The binder covered a largely nonpolar surface, formed by helices, a loop and adjoining strands, on a YdhR family protein from Cyanophyceae. All structures and outcomes below were computed, and none was confirmed by experiment.

Target sequence: MIAVLVQFKLPASMTREHVKELFADIAFMFFDIPGLIRKYFLLAEDTDTVGGVYLWRSRQDAERYYTENFRLSIREQFGSEPFIIYFESPVVVDNMTGEAIAIS

Starting sequence of the 87-residue minibinder: SFDELIREIVDLFRDGRADSEEIKRLMKEFFRERGISFPDDDFDELFDELLSEEEKRELKRLDDRELTRRLRRVVARFGRRFSKLKQ

This is the structural model for those sequences.
Amino acid sequence: MIAVLVQFKLPASMTREHVKELFADIAFMFFDIPGLIRKYFLLAEDTDTVGGVYLWRSRQDAERYYTENFRLSIREQFGSEPFIIYFESPVVVDNMTGEAIAIS
Amino acid sequence: SFDELIREIVDLFRDGRADSEEIKRLMKEFFRERGISFPDDDFDELFDELLSEEEKRELKRLDDRELTRRLRRVVARFGRRFSKLKQ
Repeated sequence: MIAVLVQFKLPASMTREHVKELFADIAFMFFDIPGLIRKYFLLAEDTDTVGGVYLWRSRQDAERYYTENFRLSIREQFGSEPFIIYFESPVVVDNMTGEAIAIS
Repeated sequence: SFDELIREIVDLFRDGRADSEEIKRLMKEFFRERGISFPDDDFDELFDELLSEEEKRELKRLDDRELTRRLRRVVARFGRRFSKLKQ
């Protein structure tokens, strides 16, 4: 599996409360994206950094998602350039389901 | 909320009231409340592709869990098609 961290900055014109509402309003769009296992919408506690952590079944699925259009959307909507980092995730433990998911 | 929208559509299916105009009205209200704009012709075209009369007949045969899952998938695809936000 592949975990991807996306980080970017909020513009000074946006409050954290507005961003929380925005994230809640769009969360439904992430249901059943091919290869996406899990996504966290994230706000840093002490800074204007926001973003997400995504867990993907494969690198190929992740690479198809983080396109120039994805980067353009963040620049247009938030005014900042996203930082995107890929991590190999050989094992995921999920205590909510009681499962551990390993790379095959 | 998204869960409320899906429950309302499931109820339409179970009550024999799952006609296309009623489902479209519920979905369009949900999207407009979230600031998601869409040309009506483009919405209707995608609707006819994903929730055709044939597809609705197949959906009626599913149990509530499977019907809910399939409807969530459909509505999410509409959101991804029309939303300007990708993250």

Initially, the binder's first, second and fifth helices gathered around target F28, M29 and F31, while its C-terminal tail ran past target S73 toward F8 and K39. Mutations always refer to the binder. Each candidate was compared with the parent sequence, the best design at that point.

## Candidate 1: R72A and R80S

With R72A and R80S, the predicted binding outlook was strongly negative. In the parent's fifth helix, R72 only grazed target F31, whereas R80 hydrogen-bonded to the backbone of target M29 and F31 and lay against M29 and I33. The candidate could not be placed reliably. Serine is probably too short to replace arginine's contacts, although neither mutation was tested alone.

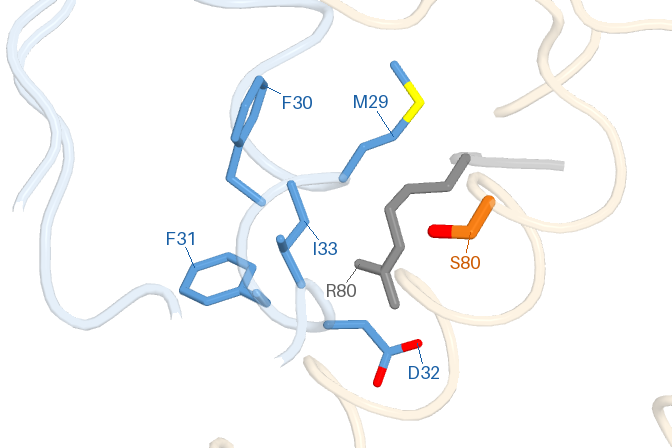
Binder R80S near target M29, F31 and I33, with the old side chain in gray, the new one in orange and target residues in blue. Dashes in these pictures mark polar contacts in a single prediction; the text goes by what most predictions agree on, which may be fewer bonds.

## Candidate 2: I36K and Q87G

The I36K/Q87G variant was predicted to be strongly affinity-lowering. Binder loop residue I36 had rested on target F28, which lysine did not steadily contact. Terminal Q87 had lain against target F8, F70, I74 and F78, hydrogen-bonding to S73 and K39. Glycine made only backbone hydrogen bonds, to target K39 and Y54. Binder R34 also lost target D25, and binder K84 its bond to S73. Reduced nonpolar coverage at both sites was a plausible cause.

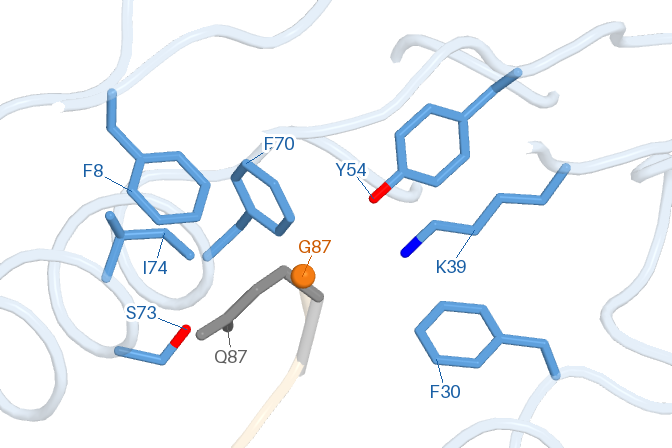
Binder Q87G near target F8, K39, Y54, F70 and I74.

## Candidate 3: F30L and R80F

Adding F30L and R80F was expected to make binding much weaker. Binder F30, in the second helix, had pressed against target F28, and leucine offers less surface. Phenylalanine at binder position 80 supplied bulk but could not donate arginine's side-chain hydrogen bonds. No dependable binding arrangement emerged, so the new contacts were unknown.

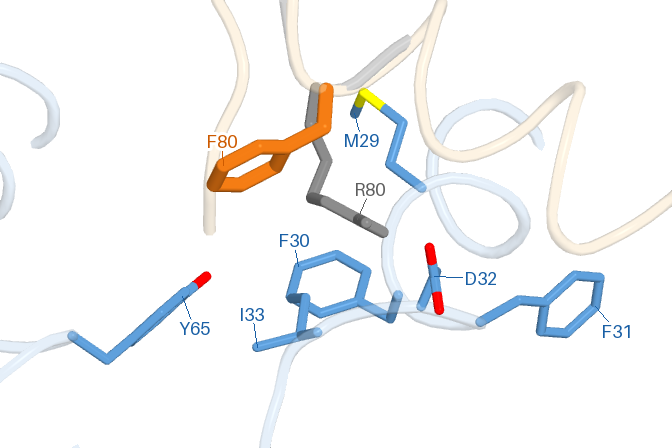
Binder R80F near target M29, F31 and I33.

## Candidate 4: I36F and G79S

For I36F with G79S, the modelled binding outlook was negative. Binder F36 reached target M29 as well as F28, and S79 in the fifth helix settled against both, which glycine had scarcely reached. However, binder R34, V75 and A76 lost contact with target D25, F28 and M29, respectively. The added bulk may have displaced neighboring contacts.

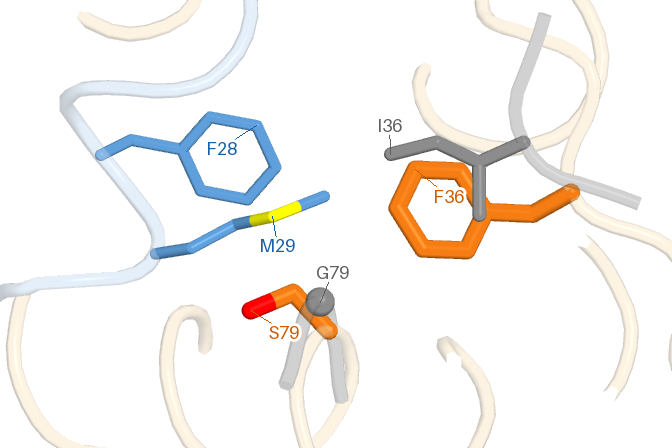
Binder G79S and I36F beside target F28 and M29.

## Candidate 5: A76F and Q87E

The A76F/Q87E variant was computed to be strongly affinity-lowering, and its position on the target was uncertain. Binder A76, in the fifth helix, had fitted against target M29 and F31, where a ring may have lacked room. Glutamate at the binder's terminus would have brought extra charge to the nonpolar residues that Q87 touched. Either could have contributed.

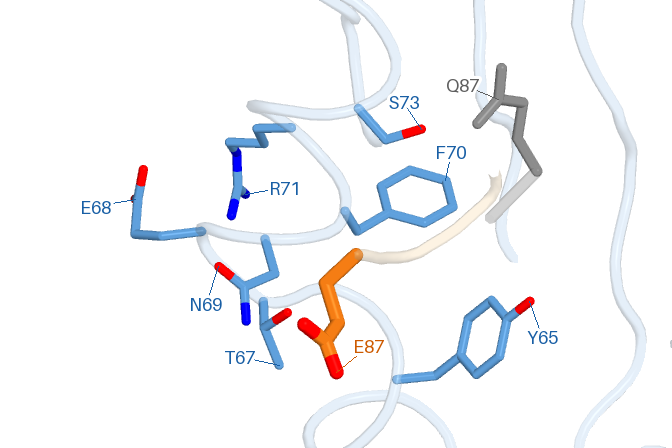
Binder Q87E near target Y65, F70 and S73, with the variant laid onto the parent's pose.

## Candidate 6: K86P and Q87H

Adding K86P and Q87H was predicted to weaken binding. Binder K86 had made backbone hydrogen bonds to target Y65 and S73. Proline, which lacks a backbone NH, lay against F70 and S73 without those bonds. Binder H87 made a backbone bond to target Y65 but retained none of glutamine's contacts, and binder K84 lost its bond to S73. The tail appeared to have shifted to a less favorable position.

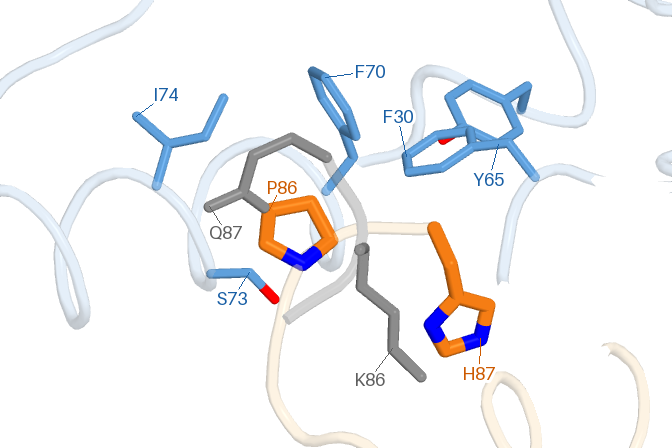
Binder Q87H and K86P near target Y65, F70 and S73, with the old binder laid onto the new pose.

## Candidate 7: R73G and Q87F

With R73G and Q87F, the predicted binding outlook was positive. Glycine removed the salt bridge from the binder's fifth helix to target D32. Binder F87 kept the backbone bond to target K39, lost the bond to S73, and nestled among V6, F8, F23, F41, G51, G52 and I74. An aromatic ring suits this hydrophobic pocket, and filling it probably outweighed the lost polar contacts, though Q87F was not tested alone. This candidate became the parent sequence.

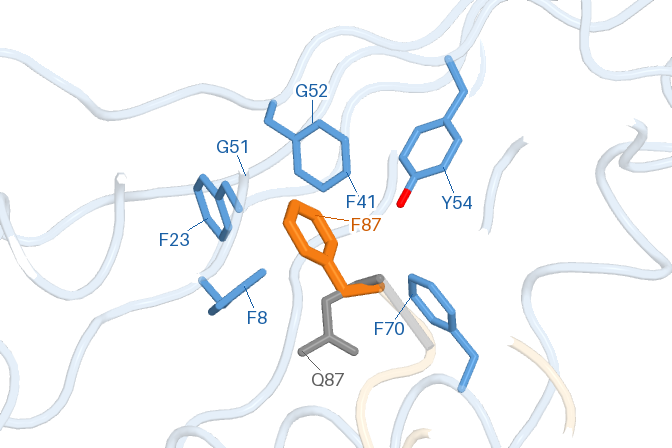
Binder Q87F among target F8, F23, F41, G51 and G52.

## Candidate 8: R80L and K86R

The R80L/K86R variant was modelled as strongly affinity-lowering. Binder L80 still touched target M29 and I33 but made no hydrogen bonds to the target backbone. Binder R86 kept lysine's contacts with target F70 and S73 and its backbone bond to Y65, yet both it and binder K84 lost their bonds to S73. Nonpolar contact apparently could not compensate for the missing hydrogen bonds.

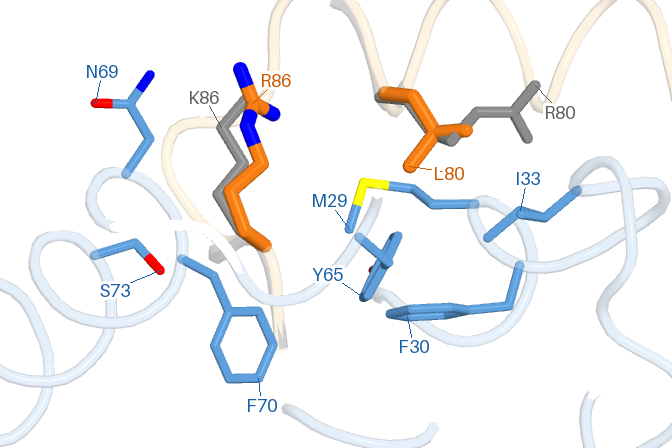
Binder K86R and R80L near target M29, I33, Y65, F70 and S73.

## Candidate 9: R80D and F87D

Adding R80D and F87D was expected to weaken binding greatly. No trustworthy complex was obtained. Aspartate at binder position 80 could not donate hydrogen bonds to the target backbone, and at position 87 it replaced the pocket-filling ring with a charge that is costly to bury. Both probably contributed.

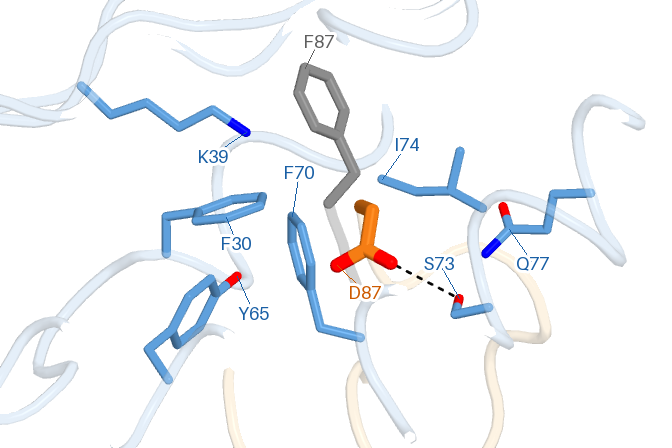
Binder F87D near target K39, F70 and I74.

## Candidate 10: K84P and L85Y

For K84P with L85Y, the computed binding outlook was neutral. Binder P84 preserved the backbone bond to target S73, presumably through its carbonyl, and added contact with Q77. Binder Y85 covered target L22, I26, Q77 and F78, as leucine had. These tail positions seemed to tolerate different side chains, but the parent sequence was retained.

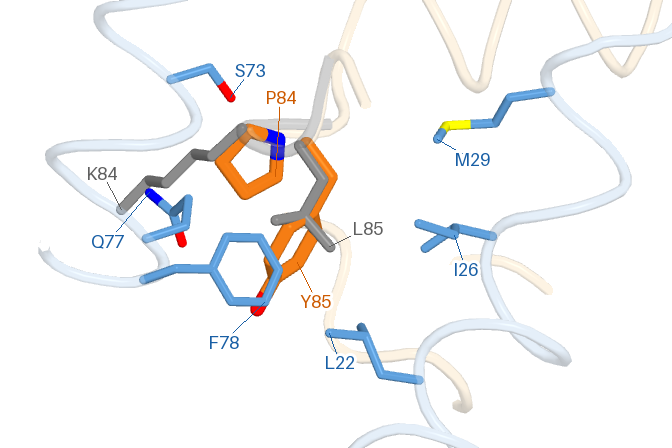
Binder L85Y and K84P near target L22, I26, S73, Q77 and F78.

## Candidate 11: R80A and L85F

The R80A/L85F variant was predicted to be affinity-lowering. Binder F85 maintained leucine's contacts, while A80 only brushed target M29, losing I33 and the hydrogen bonds. Because the similar tyrosine had been tolerated at position 85, removal of the arginine was the likelier cause.

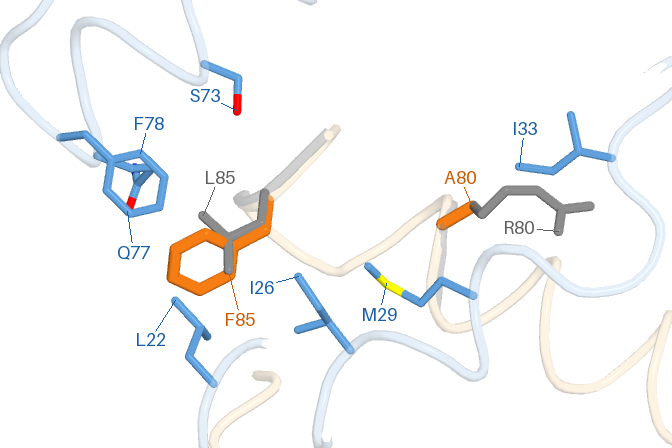
Binder L85F and R80A near target L22, I26, M29, I33 and Q77.

## Candidate 12: F31L and L85I

Adding F31L and L85I was predicted to make binding tighter. Binder L31, in the second helix, touched target F28 as phenylalanine had. Binder I85 kept target L22 and Q77 but no longer reached I26 or F78. These contacts did not explain the gain, which could not be assigned to either mutation. Both were carried into the new parent sequence.

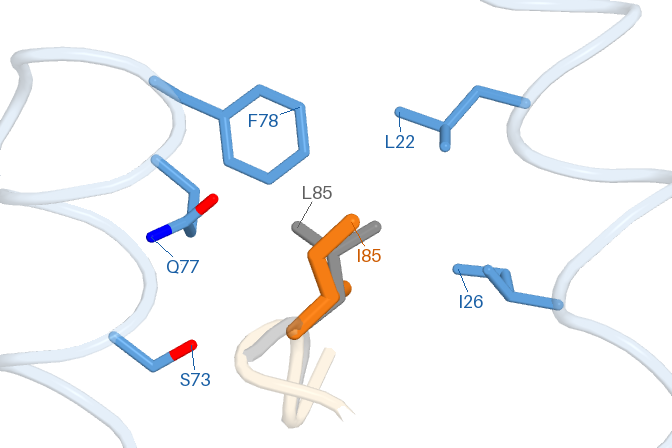
Binder L85I near target L22, I26, Q77 and F78.

## Candidate 13: R34L and A76P

With R34L and A76P, the modelled binding outlook was negative. Binder L34, in the second helix, retained arginine's contacts with target D25 and F28. Binder P76 touched target F28 in addition to M29 and F31, but neighboring binder V75 lost F28. Proline may have distorted the fifth helix, and removing a positive charge near target D25 may also have mattered.

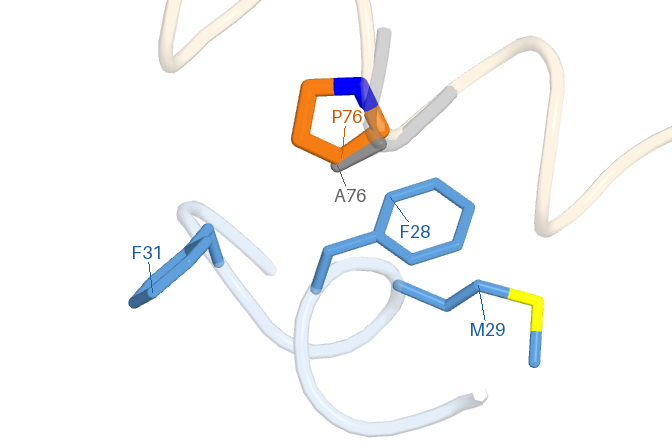
Binder A76P beside target F28, M29 and F31.

## Candidate 14: P39D and R61K

The P39D/R61K variant was computed to be affinity-preserving. Neither binder position, in a loop and the fourth helix respectively, made persistent contact with the target before or after mutation, consistent with the unchanged outcome. The mutations were not kept.

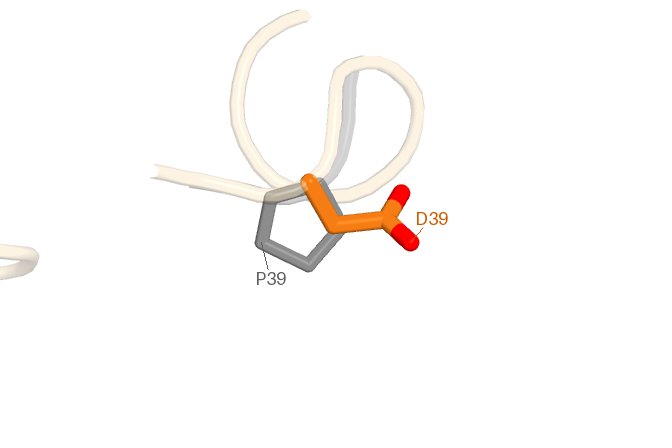
Binder P39D, with no target residue close enough to be drawn.

## Candidate 15: A76G and F78I

Adding A76G and F78I was expected to leave binding about the same. Binder G76 only skimmed target F28, M29 and F31, and binder position 78, in the same helix, stayed off the interface. Meanwhile, binder R77 gained a salt bridge to target D32, and R80 a hydrogen bond to its backbone. These may have offset the loss of alanine's snug fit. The parent sequence was unchanged.

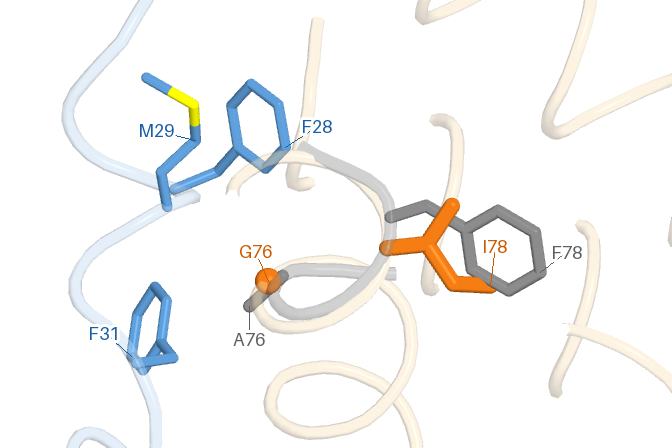
Binder A76G and F78I near target F28, M29 and F31.

## Candidate 16: A76E and K86E

For A76E with K86E, the predicted binding outlook was strongly negative. Binder E76 kept target M29 and F31 but brought a like charge close to D32, and binder R80 lost its bond to the target F31 backbone. Binder E86 preserved the backbone bonds to target Y65 and S73 but lost F70. Repulsion from D32 was a plausible cause, although K86E may have shared responsibility.

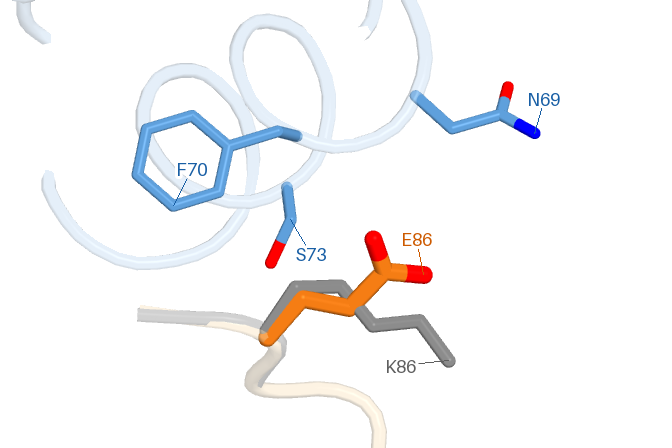
Binder K86E near target N69, F70 and S73.

## Final design and target preferences

Candidate 12 was the best overall. It carried F31L, R73G, L85I and Q87F, had a confidently modelled interface, and was predicted to bind far better than the starting design.

Final sequence: SFDELIREIVDLFRDGRADSEEIKRLMKEFLRERGISFPDDDFDELFDELLSEEEKRELKRLDDRELTRRLRGVVARFGRRFSKIKF

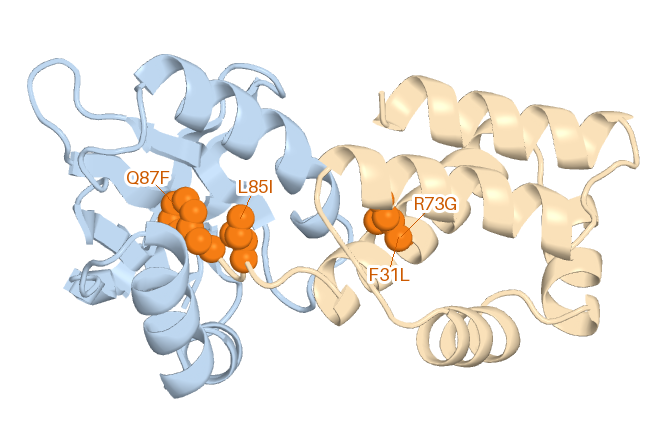
The final complex, with the target in pale blue, the binder in pale orange and side chains differing from the start as orange spheres.

The predictions favored phenylalanine at binder position 87, filling the pocket around target F8, F23 and F41; candidates with glycine, histidine or an acid there fared worse. They also favored arginine at binder position 80, hydrogen-bonded to the backbone of target M29 and F31. Every replacement accompanied a predicted loss, though always alongside a second mutation.

Around target F28, the preferred design kept nonpolar binder residues F2, F30, L31, I36 and V75. Binder position 76 suited alanine or glycine, while candidates with a bulky residue, proline or an acid there, near target D32, were disfavored. In the tail, the predictions favored preserving backbone hydrogen bonds from binder positions 84, 86 and 87 to target S73, Y65 and K39, with lysine at 86. Binder position 85 accepted aliphatic or aromatic side chains, with isoleucine in the best design. The salt bridge from binder R73 appeared dispensable, at least once the pocket was filled.